How does a small protein hold on to a surface that mixes oily patches with charged and hydroxyl-bearing side chains? It has to cover the nonpolar parts while offering partners to any polar groups it takes out of water. That is the problem posed by this site on arylmalonate decarboxylase from a Deltaproteobacteria bacterium.

The target sequence: MYGWRARVGNISPTACAEILPYEFYRVAPEGVTFVTTNLVIRDARESSQVAASWERFDTAFEDLLQTRVDHITLSGAPLVLANGVERHAALLKKYRQRIPVPVGTSPQSFADALKHLGAHKVAVATSFIQAHNELVRAFLKSEGFDVVGVESLDTGMTSLEKAMLSPTQVYRHVRAVGKKYPGADAVLMTSSAWPALTIIQPLEDDLGKPVVSSSIGQIWWPLKELGIKAEIKGYGKLLSTLD

The starting binder, a 73-residue minibinder: MREKLKEKLVELVSNNEEYREFLEEMMEGDNIASDIRFLAYQADFGPGLEDINDDEELEEIGEEVLEVIEEED

Structure prediction before any mutation:
């Protein structure tokens, strides 16, 4: 089997989950594979769909476990933060106690990434509605960060339309956020559906500071947690630390 | 490496209208070298920039790419 070194499990909120596996395989060392399942949320802004998805977490974790993955990350910051910081912490604690492999979430992974890089003042670029921006802000504050700003690209789009944003749209937005908050010592790009791998290094070069994305954090954290070293150069500071 | 980057950029913008529009808009801006570095990454040439990371040279390459695609119109 191709996953002879490790099989990294991921639970995606939506069916449109191509970015993270694509970018993972661009940089992962040989023998490391990516195993996905999804919750099929069509719109994370719908509270009934979020509630229904929370009821499905047990099944999603069990489905991945039966495939013999070595690691599981639950993706989607608006989804896992929807019930607040305390419920997210309880969720993570519950599954870390029950699941026999390492467990993370998208927001936990990008918070750990920011801490790993020594960040304290963080500017955040999103494509979320304001309510979801406030969930991310509250989470980062609870993790000890000073959130200097949170800027959304556009709130008129559906969840699918936001997942179809191009590299040019994401690059221009994140650069503008980083420029707007020159006092930040790092920039966070929060959508796991955003193309990130090919834009992170150009953004770091433009801004003179680290850039972390939800997707890149979910590549970095499993490899780090599993003790898998990789020589990944030219794709931003975070991934370069895996050597 | 200069000619390889130019070839990759021409291929990128010739096959994707959004990257072509990005190239055309950037030539009227004040971040041209930065925008060319961004496009090089989209053309799978990002790590190769270590060999040609001079702002003036990148800007000249951008102008040459624009000339090539305009001649093909």
């Amino acid at each position: 089997m191709y996953g002879w070194r490790a099989r990294v499990g991921n639970i995606s909120p939506t069916a449109c989950a191509e970015i993270l596996p694509y970018e993972f395989y661009r940089v992962a060392p040989e023998g490391v594979t990516f195993v996905t399942t999804n919750l099929v949320i069509r719109d994370a802004r719908e509270s009934s769909q979020v509630a229904a998805s929370w009821e499905r977490f047990d099944t999603a974790f069990e489905d991945l476990l039966q495939t013999r993955v070595d690691h599981i990350t639950l993706s989607g910051a608006p989804l896992v933060l929807a019930n607040g910081v305390e419920r997210h912490a309880a969720l993570l604690k519950k599954y870390r106690q029950r699941i026999p492999v390492p467990v993370g979430t998208s927001p936990q992974s990008f918070a750990d990434a920011l801490k790993h890089l020594g960040a304290h003042k963080v500017a955040v670029a999103t494509s979320f509605i304001q309510a979801h921006n406030e969930l991310v802000r509250a989470f980062l504050k609870s993790e000890g960060f000073d959130v200097v700003g949170v800027e959304s690209l556009d709130t008129g789009m559906t969840s699918l339309e936001k997942a179809m944003l191009s590299p040019t749209q994401v690059y221009r937005h994140v650069r503008a956020v980083g420029k707007k908050y020159p006092g930040a010592d790092a920039v966070l790009m929060t959508s796991s559906a955003w193309p990130a791998l090919t834009i992170i290094q150009p953004l770091e070069d433009d801004l003179g500071k680290p850039v972390v994305s939800s997707s890149i954090g979910q590549i970095w954290w499993p490899l780090k947690e599993l003790g898998i070293k990789a020589e990944i150069k030219g794709y931003g500071k975070l991934l370069s630390t895996l050597d | 490496m200069r000619e390889k980057l130019k070839e990759k950029l021409v291929e990128l913008v010739s096959n994707n209208e959004e990257y072509r529009e990005f190239l055309e808009e950037m030539m009227e801006g004040d971040n041209i070298a930065s925008d060319i570095r961004f496009l090089a990454y989209q053309a799978d040439f990002g790590p190769g920039l270590e060999d040609i990371n001079d702002d003036e040279e990148l800007e000249e390459i951008g102008e040459e790419v624009l000339e090539v695609i305009e001649e093909e119109d």

Every structure here is a prediction, and every verdict on binding comes from scoring those models rather than from measurement.

The binder's second helix lies along target Ser166, Thr168, Tyr171 and Arg172, while its third reaches Arg175 and the stretch from Thr198 to Asp206. Swaps are always in the binder, and residues numbered above 73 belong to the target. Each design is made from, and compared with, the best so far, called the reference.

Problem: What happens with Phe22Asp and Pro47Met?

Solution: Predicted binding is essentially unchanged, so the starting design remains the reference. Phe22, in the second helix, covers Thr168, Tyr171 and Arg172; aspartate keeps only Thr168, adding a hydrogen bond to it. In the fourth helix, Pro47 only grazes Tyr235, whereas methionine rests against Lys233. Polar contacts also shift elsewhere, so gains and losses may cancel.

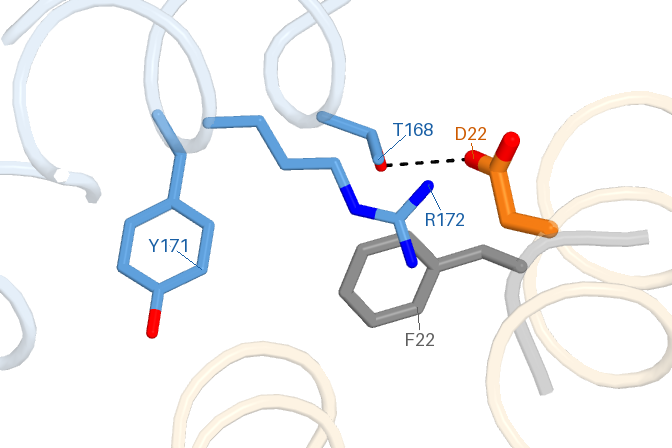
Phe22Asp beside target Thr168, Tyr171 and Arg172, with the old side chain gray, the new one orange and target residues blue. Only one of the repeated predictions is pictured each time, with dashes for its possible hydrogen bonds; the description keeps to bonds found in a majority of the models.

Problem: How does the binder fare with Val13Ala and Glu18Asp?

Solution: This design ranks better and becomes the reference, carrying both swaps forward. Position 13, in the first helix, has no lasting target contact either way. In the second helix, Glu18 hydrogen-bonds to Ser166 and Thr168, while the shorter aspartate simply touches Ser166. The backbone of binder Ser34 gains a hydrogen bond to Tyr171, but binder Tyr41 loses contacts. These changes do not readily explain the gain.

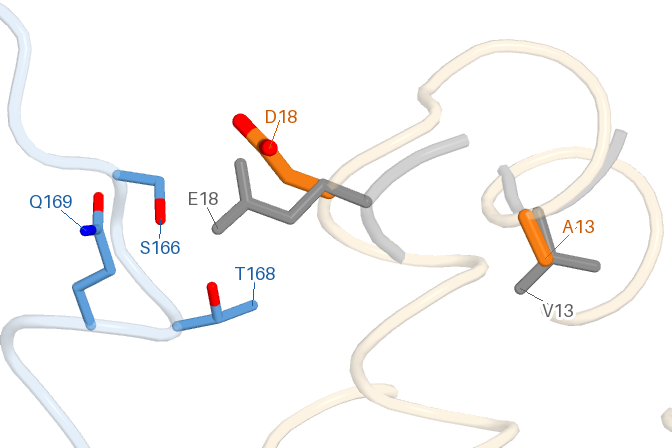
Glu18Asp and Val13Ala, shown with target Ser166, Thr168 and Gln169.

Problem: What do Asp18Glu and Leu23Phe do?

Solution: The calculation disfavors them. Glutamate recovers its hydrogen bonds to Ser166 and Thr168, but binder Ser34 loses its bond to Asp206. Position 23, in the second helix, makes no consistent target contact with either side chain, so any effect there is probably indirect.

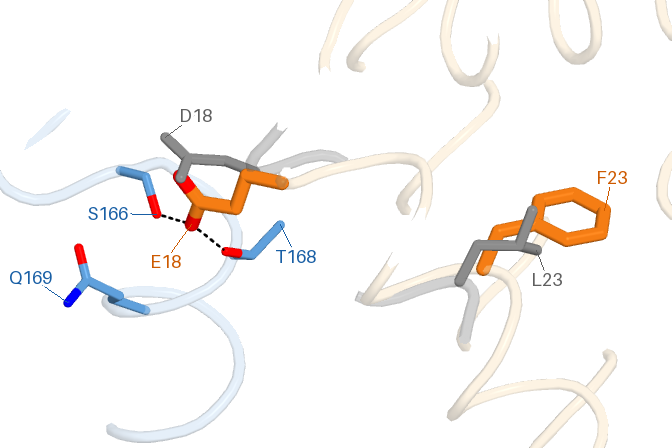
Asp18Glu and Leu23Phe, shown with target Ser166, Thr168 and Gln169.

Problem: And if Asp18Glu comes with Ala13Ile?

Solution: Predicted binding is reduced. Glu18 again bonds to both hydroxyls and also leans on Thr168, while Ile13 stays off the interface. Both designs that restore glutamate rank worse, which hints that aspartate suits this position, although neither isolates the swap. Added hydrogen bonds do not guarantee a better design.

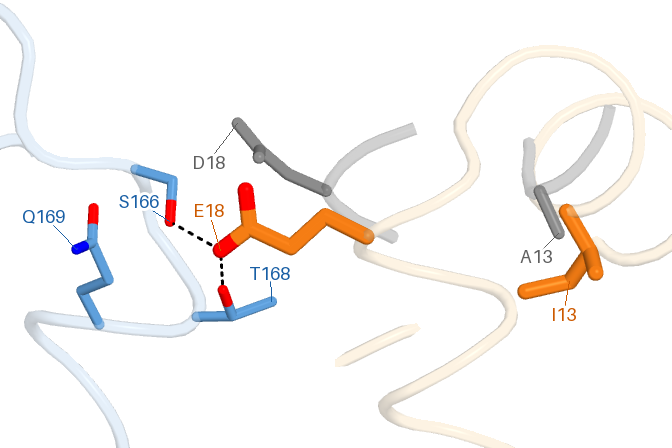
Asp18Glu and Ala13Ile, shown with target Ser166, Thr168 and Gln169.

Problem: What follows from Ser34Asn and Phe38Pro, both in the third helix?

Solution: The pair is predicted to destabilize the complex severely, and the binder cannot be placed reliably. In the reference, Ser34 hydrogen-bonds to Tyr171 and Asp206, and Phe38 nestles among Pro167, Thr168, Tyr171 and Ile199. Proline removes that ring and tends to break helices, a plausible cause, though asparagine may contribute.

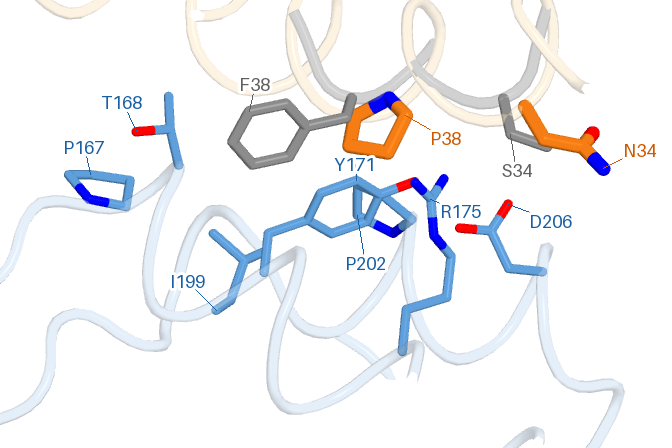
Phe38Pro and Ser34Asn laid onto the earlier design's pose, with target Pro167, Tyr171, Ile199 and Asp206.

Problem: How about Phe22Ser with Gln42Val?

Solution: This design ranks far worse, with no trustworthy binding arrangement. Serine is too small to replace Phe22 across Thr168, Tyr171 and Arg172. Gln42, in the third helix, hydrogen-bonds to both the backbone and side chain of Thr198, which valine's side chain cannot do. Either loss could matter.

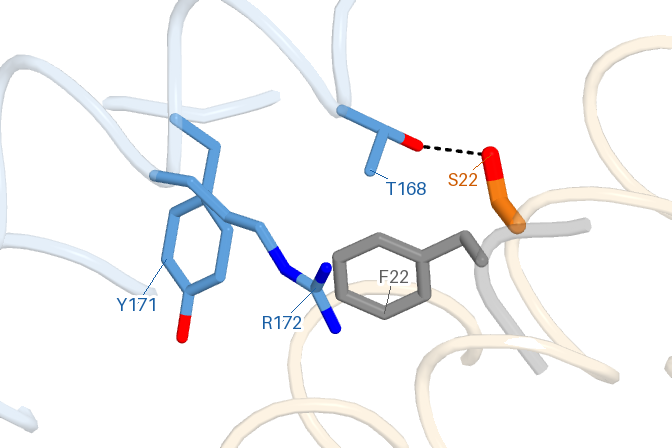
Phe22Ser beside target Thr168, Tyr171 and Arg172.

Problem: What comes of Phe22Met and Phe38Tyr?

Solution: Predicted binding falls sharply, and the model is too uncertain to show new contacts. Both original rings lie against Thr168 and Tyr171. Methionine trades a flat face for a flexible chain, and tyrosine brings a hydroxyl into a largely nonpolar patch, so the shared packing may be disturbed from both sides.

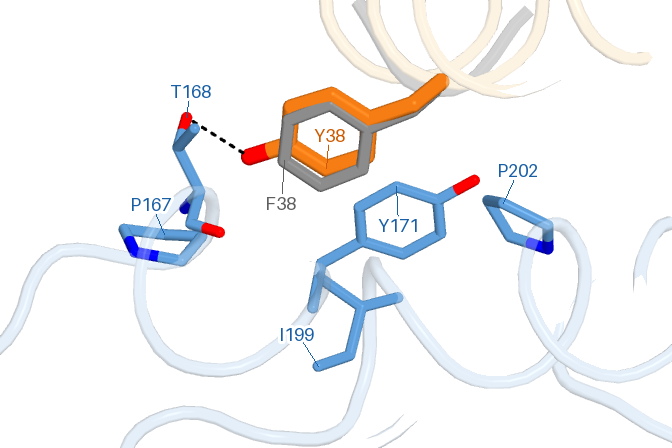
Phe38Tyr among target Pro167, Thr168, Tyr171, Ile199 and Pro202.

Problem: Where do Met26Glu and Tyr41Ser leave the design?

Solution: It is predicted to bind more weakly. Met26, in the second helix, only brushes Arg172, whereas glutamate forms salt bridges with Arg172 and Arg175. Tyr41, in the third helix, lies over Gln201 and Pro202; serine keeps Pro202 and hydrogen-bonds to the Thr198 backbone. Exposed salt bridges may not repay the lost ring, and binder Ser34 also gives up its bond to Asp206.

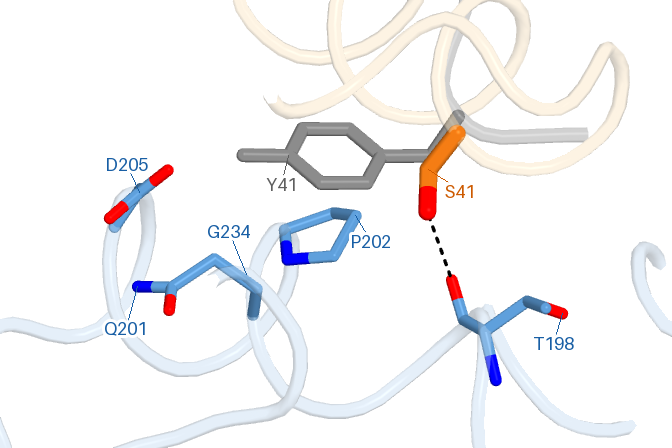
Tyr41Ser near target Thr198, Gln201 and Pro202.

Problem: What is the effect of Glu25Gln with Phe38Tyr?

Solution: The calculation strongly disfavors this design. In the second helix, the salt bridge from Glu25 to Arg172 becomes a hydrogen bond from neutral glutamine. Tyr38 keeps Thr168, Tyr171 and Ile199 but exchanges Pro167 for Pro202, and binder Gln42 loses its bond to the Thr198 side chain. The hydroxyl may push the ring out of place, though the lost charge could also count.

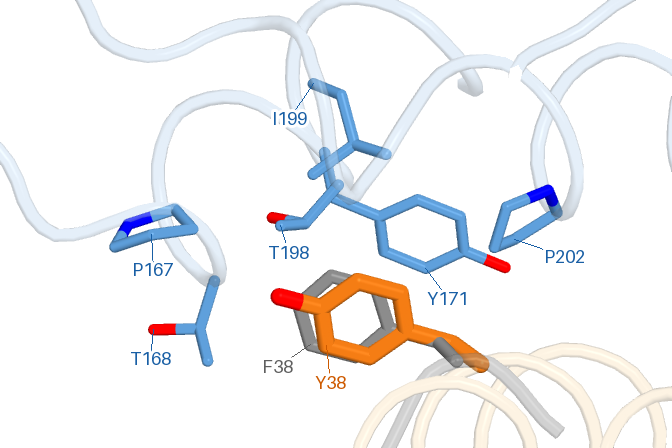
Phe38Tyr with target Pro167, Tyr171, Thr198, Ile199 and Pro202.

Problem: How do Asp35Glu and Phe38Met compare with the reference?

Solution: They rank much worse. Position 35, in the third helix, keeps its salt bridge to Arg175. Met38, like tyrosine, reaches Pro202 and leaves Pro167, and binder Ser34 loses its backbone bond to Tyr171. Since the charge pairing survives, the missing ring is the likelier cause, but it is not tested alone.

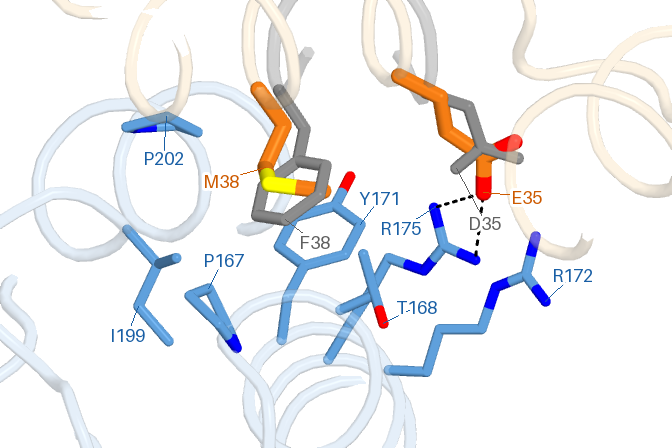
Phe38Met and Asp35Glu with target Pro167, Tyr171, Arg175 and Ile199.

Problem: What if Phe22Leu accompanies Phe38Tyr?

Solution: Much weaker binding is predicted. Leucine retains Thr168 but loses Tyr171 and Arg172. Tyr38 now hydrogen-bonds to the backbone and side chain of Thr168, yet again leaves Pro167. Every design with Tyr38 fares badly, even when it finds polar partners, suggesting that this patch prefers the plain ring's shape.

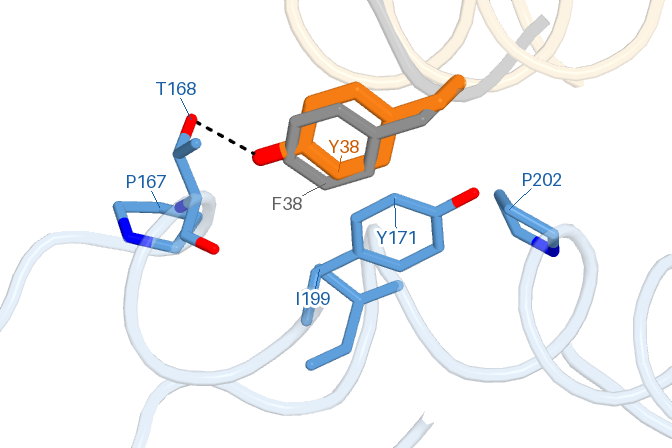
Phe38Tyr amid target Pro167, Thr168, Tyr171, Ile199 and Pro202.

Problem: What results from Phe22Tyr and Tyr41Arg?

Solution: The swaps are predicted to destabilize the complex greatly, leaving its geometry unresolved. Tyrosine adds a hydroxyl where Phe22 meets Thr168, Tyr171 and Arg172. Arginine replaces the ring over Gln201 and Pro202 with a flexible, positive chain. Either might spoil the fit.

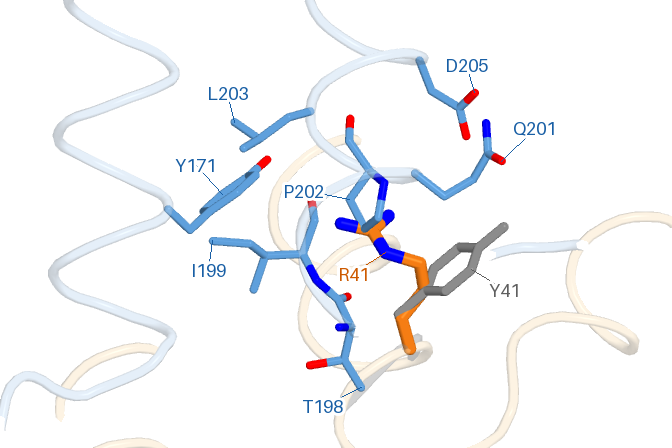
Tyr41Arg laid onto the earlier design's pose, near target Gln201, Pro202 and Asp205.

Problem: What about Asp35Ser and Gln42Lys?

Solution: Predicted binding is greatly reduced, and no dependable docking emerges. Serine cannot form the salt bridge that Asp35 makes with Arg175. Lysine can donate hydrogen bonds but, unlike the Gln42 amide at Thr198, cannot accept them. Both swaps also make the binder more positive near the target's arginines, which may add to the cost.

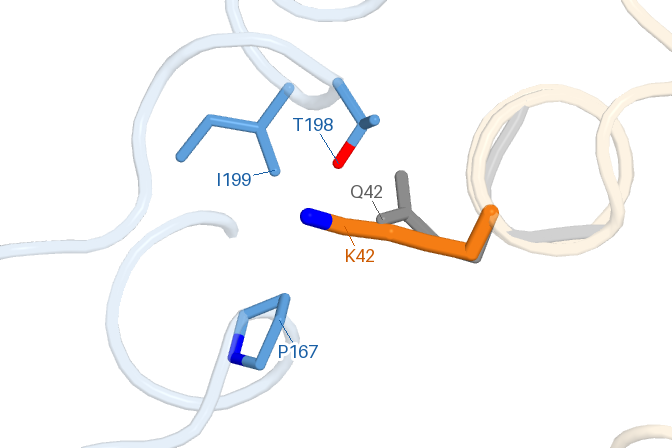
Gln42Lys laid onto the earlier design's pose, beside target Pro167, Thr198 and Ile199.

Problem: How does Phe22Asp behave alongside Ser34Asn?

Solution: The design is heavily disfavored, and the binder's position is uncertain. Aspartate removes the ring from Tyr171 and Arg172, and asparagine is bulkier than the serine that bonds to Asp206. Phe22Asp was tolerated earlier, so suspicion falls on Ser34Asn or the combination, although the background now differs too.

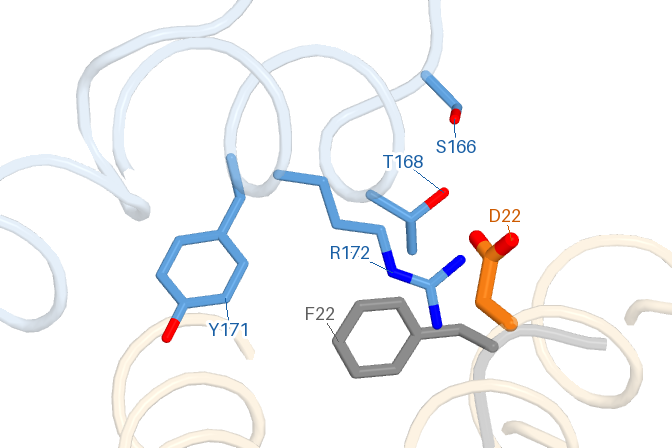
Phe22Asp laid onto the earlier design's pose, with target Thr168, Tyr171 and Arg172.

Problem: What do Asn31Gln and Pro47Leu bring?

Solution: This design is predicted to bind more tightly and becomes the reference. Asn31, in the loop before the third helix, rests against Arg175; the longer glutamine hydrogen-bonds to Lys179. Pro47 has no persistent target contact, whereas leucine lies against Lys233, probably along its hydrocarbon stem. Binder Phe38 adds Pro202 while keeping Pro167. Both swaps extend the edges of the interface, and either may supply the gain.

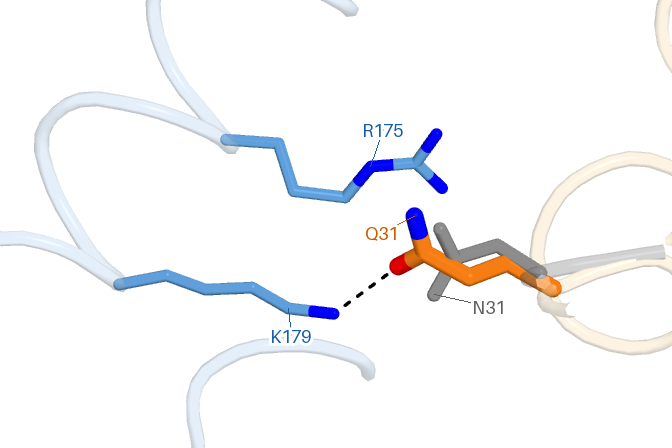
Asn31Gln beside target Arg175 and Lys179.

That design is the best overall. It carries Val13Ala, Glu18Asp, Asn31Gln and Pro47Leu, ranks better than the start, and has a confidently predicted interface.

Its sequence: MREKLKEKLVELASNNEDYREFLEEMMEGDQIASDIRFLAYQADFGLGLEDINDDEELEEIGEEVLEVIEEED

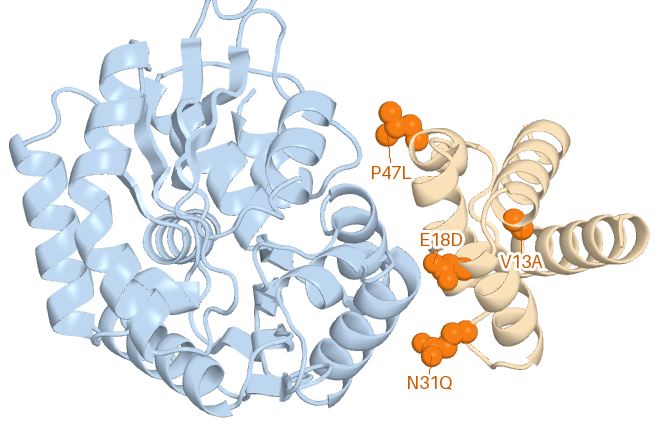
The whole final complex, with the target pale blue, the binder pale orange and side chains that differ from the start as orange spheres.

What, then, does this target want? The predictions favor an aromatic center, with the caution that all swaps came in pairs. The clearest preference is for phenylalanine at binder position 38, against Pro167, Thr168, Tyr171, Ile199 and Pro202. Beside it, the best design keeps Phe22 over Thr168, Tyr171 and Arg172, although that ring proved dispensable once, and Tyr41 over Gln201 and Pro202.

Around this center, the models favor acids at 25 and 35 for Arg172 and Arg175, a small hydroxyl at 34 for Asp206, and an amide at 42 for Thr198. At the edges, the favored combination is a short acid at 18 by Ser166, glutamine at 31 for Lys179 and leucine at 47 for Lys233. The predictions argue against tyrosine, methionine or proline at 38, asparagine at 34, positive side chains at 41 or 42, and giving up ring packing merely to gain polar contacts.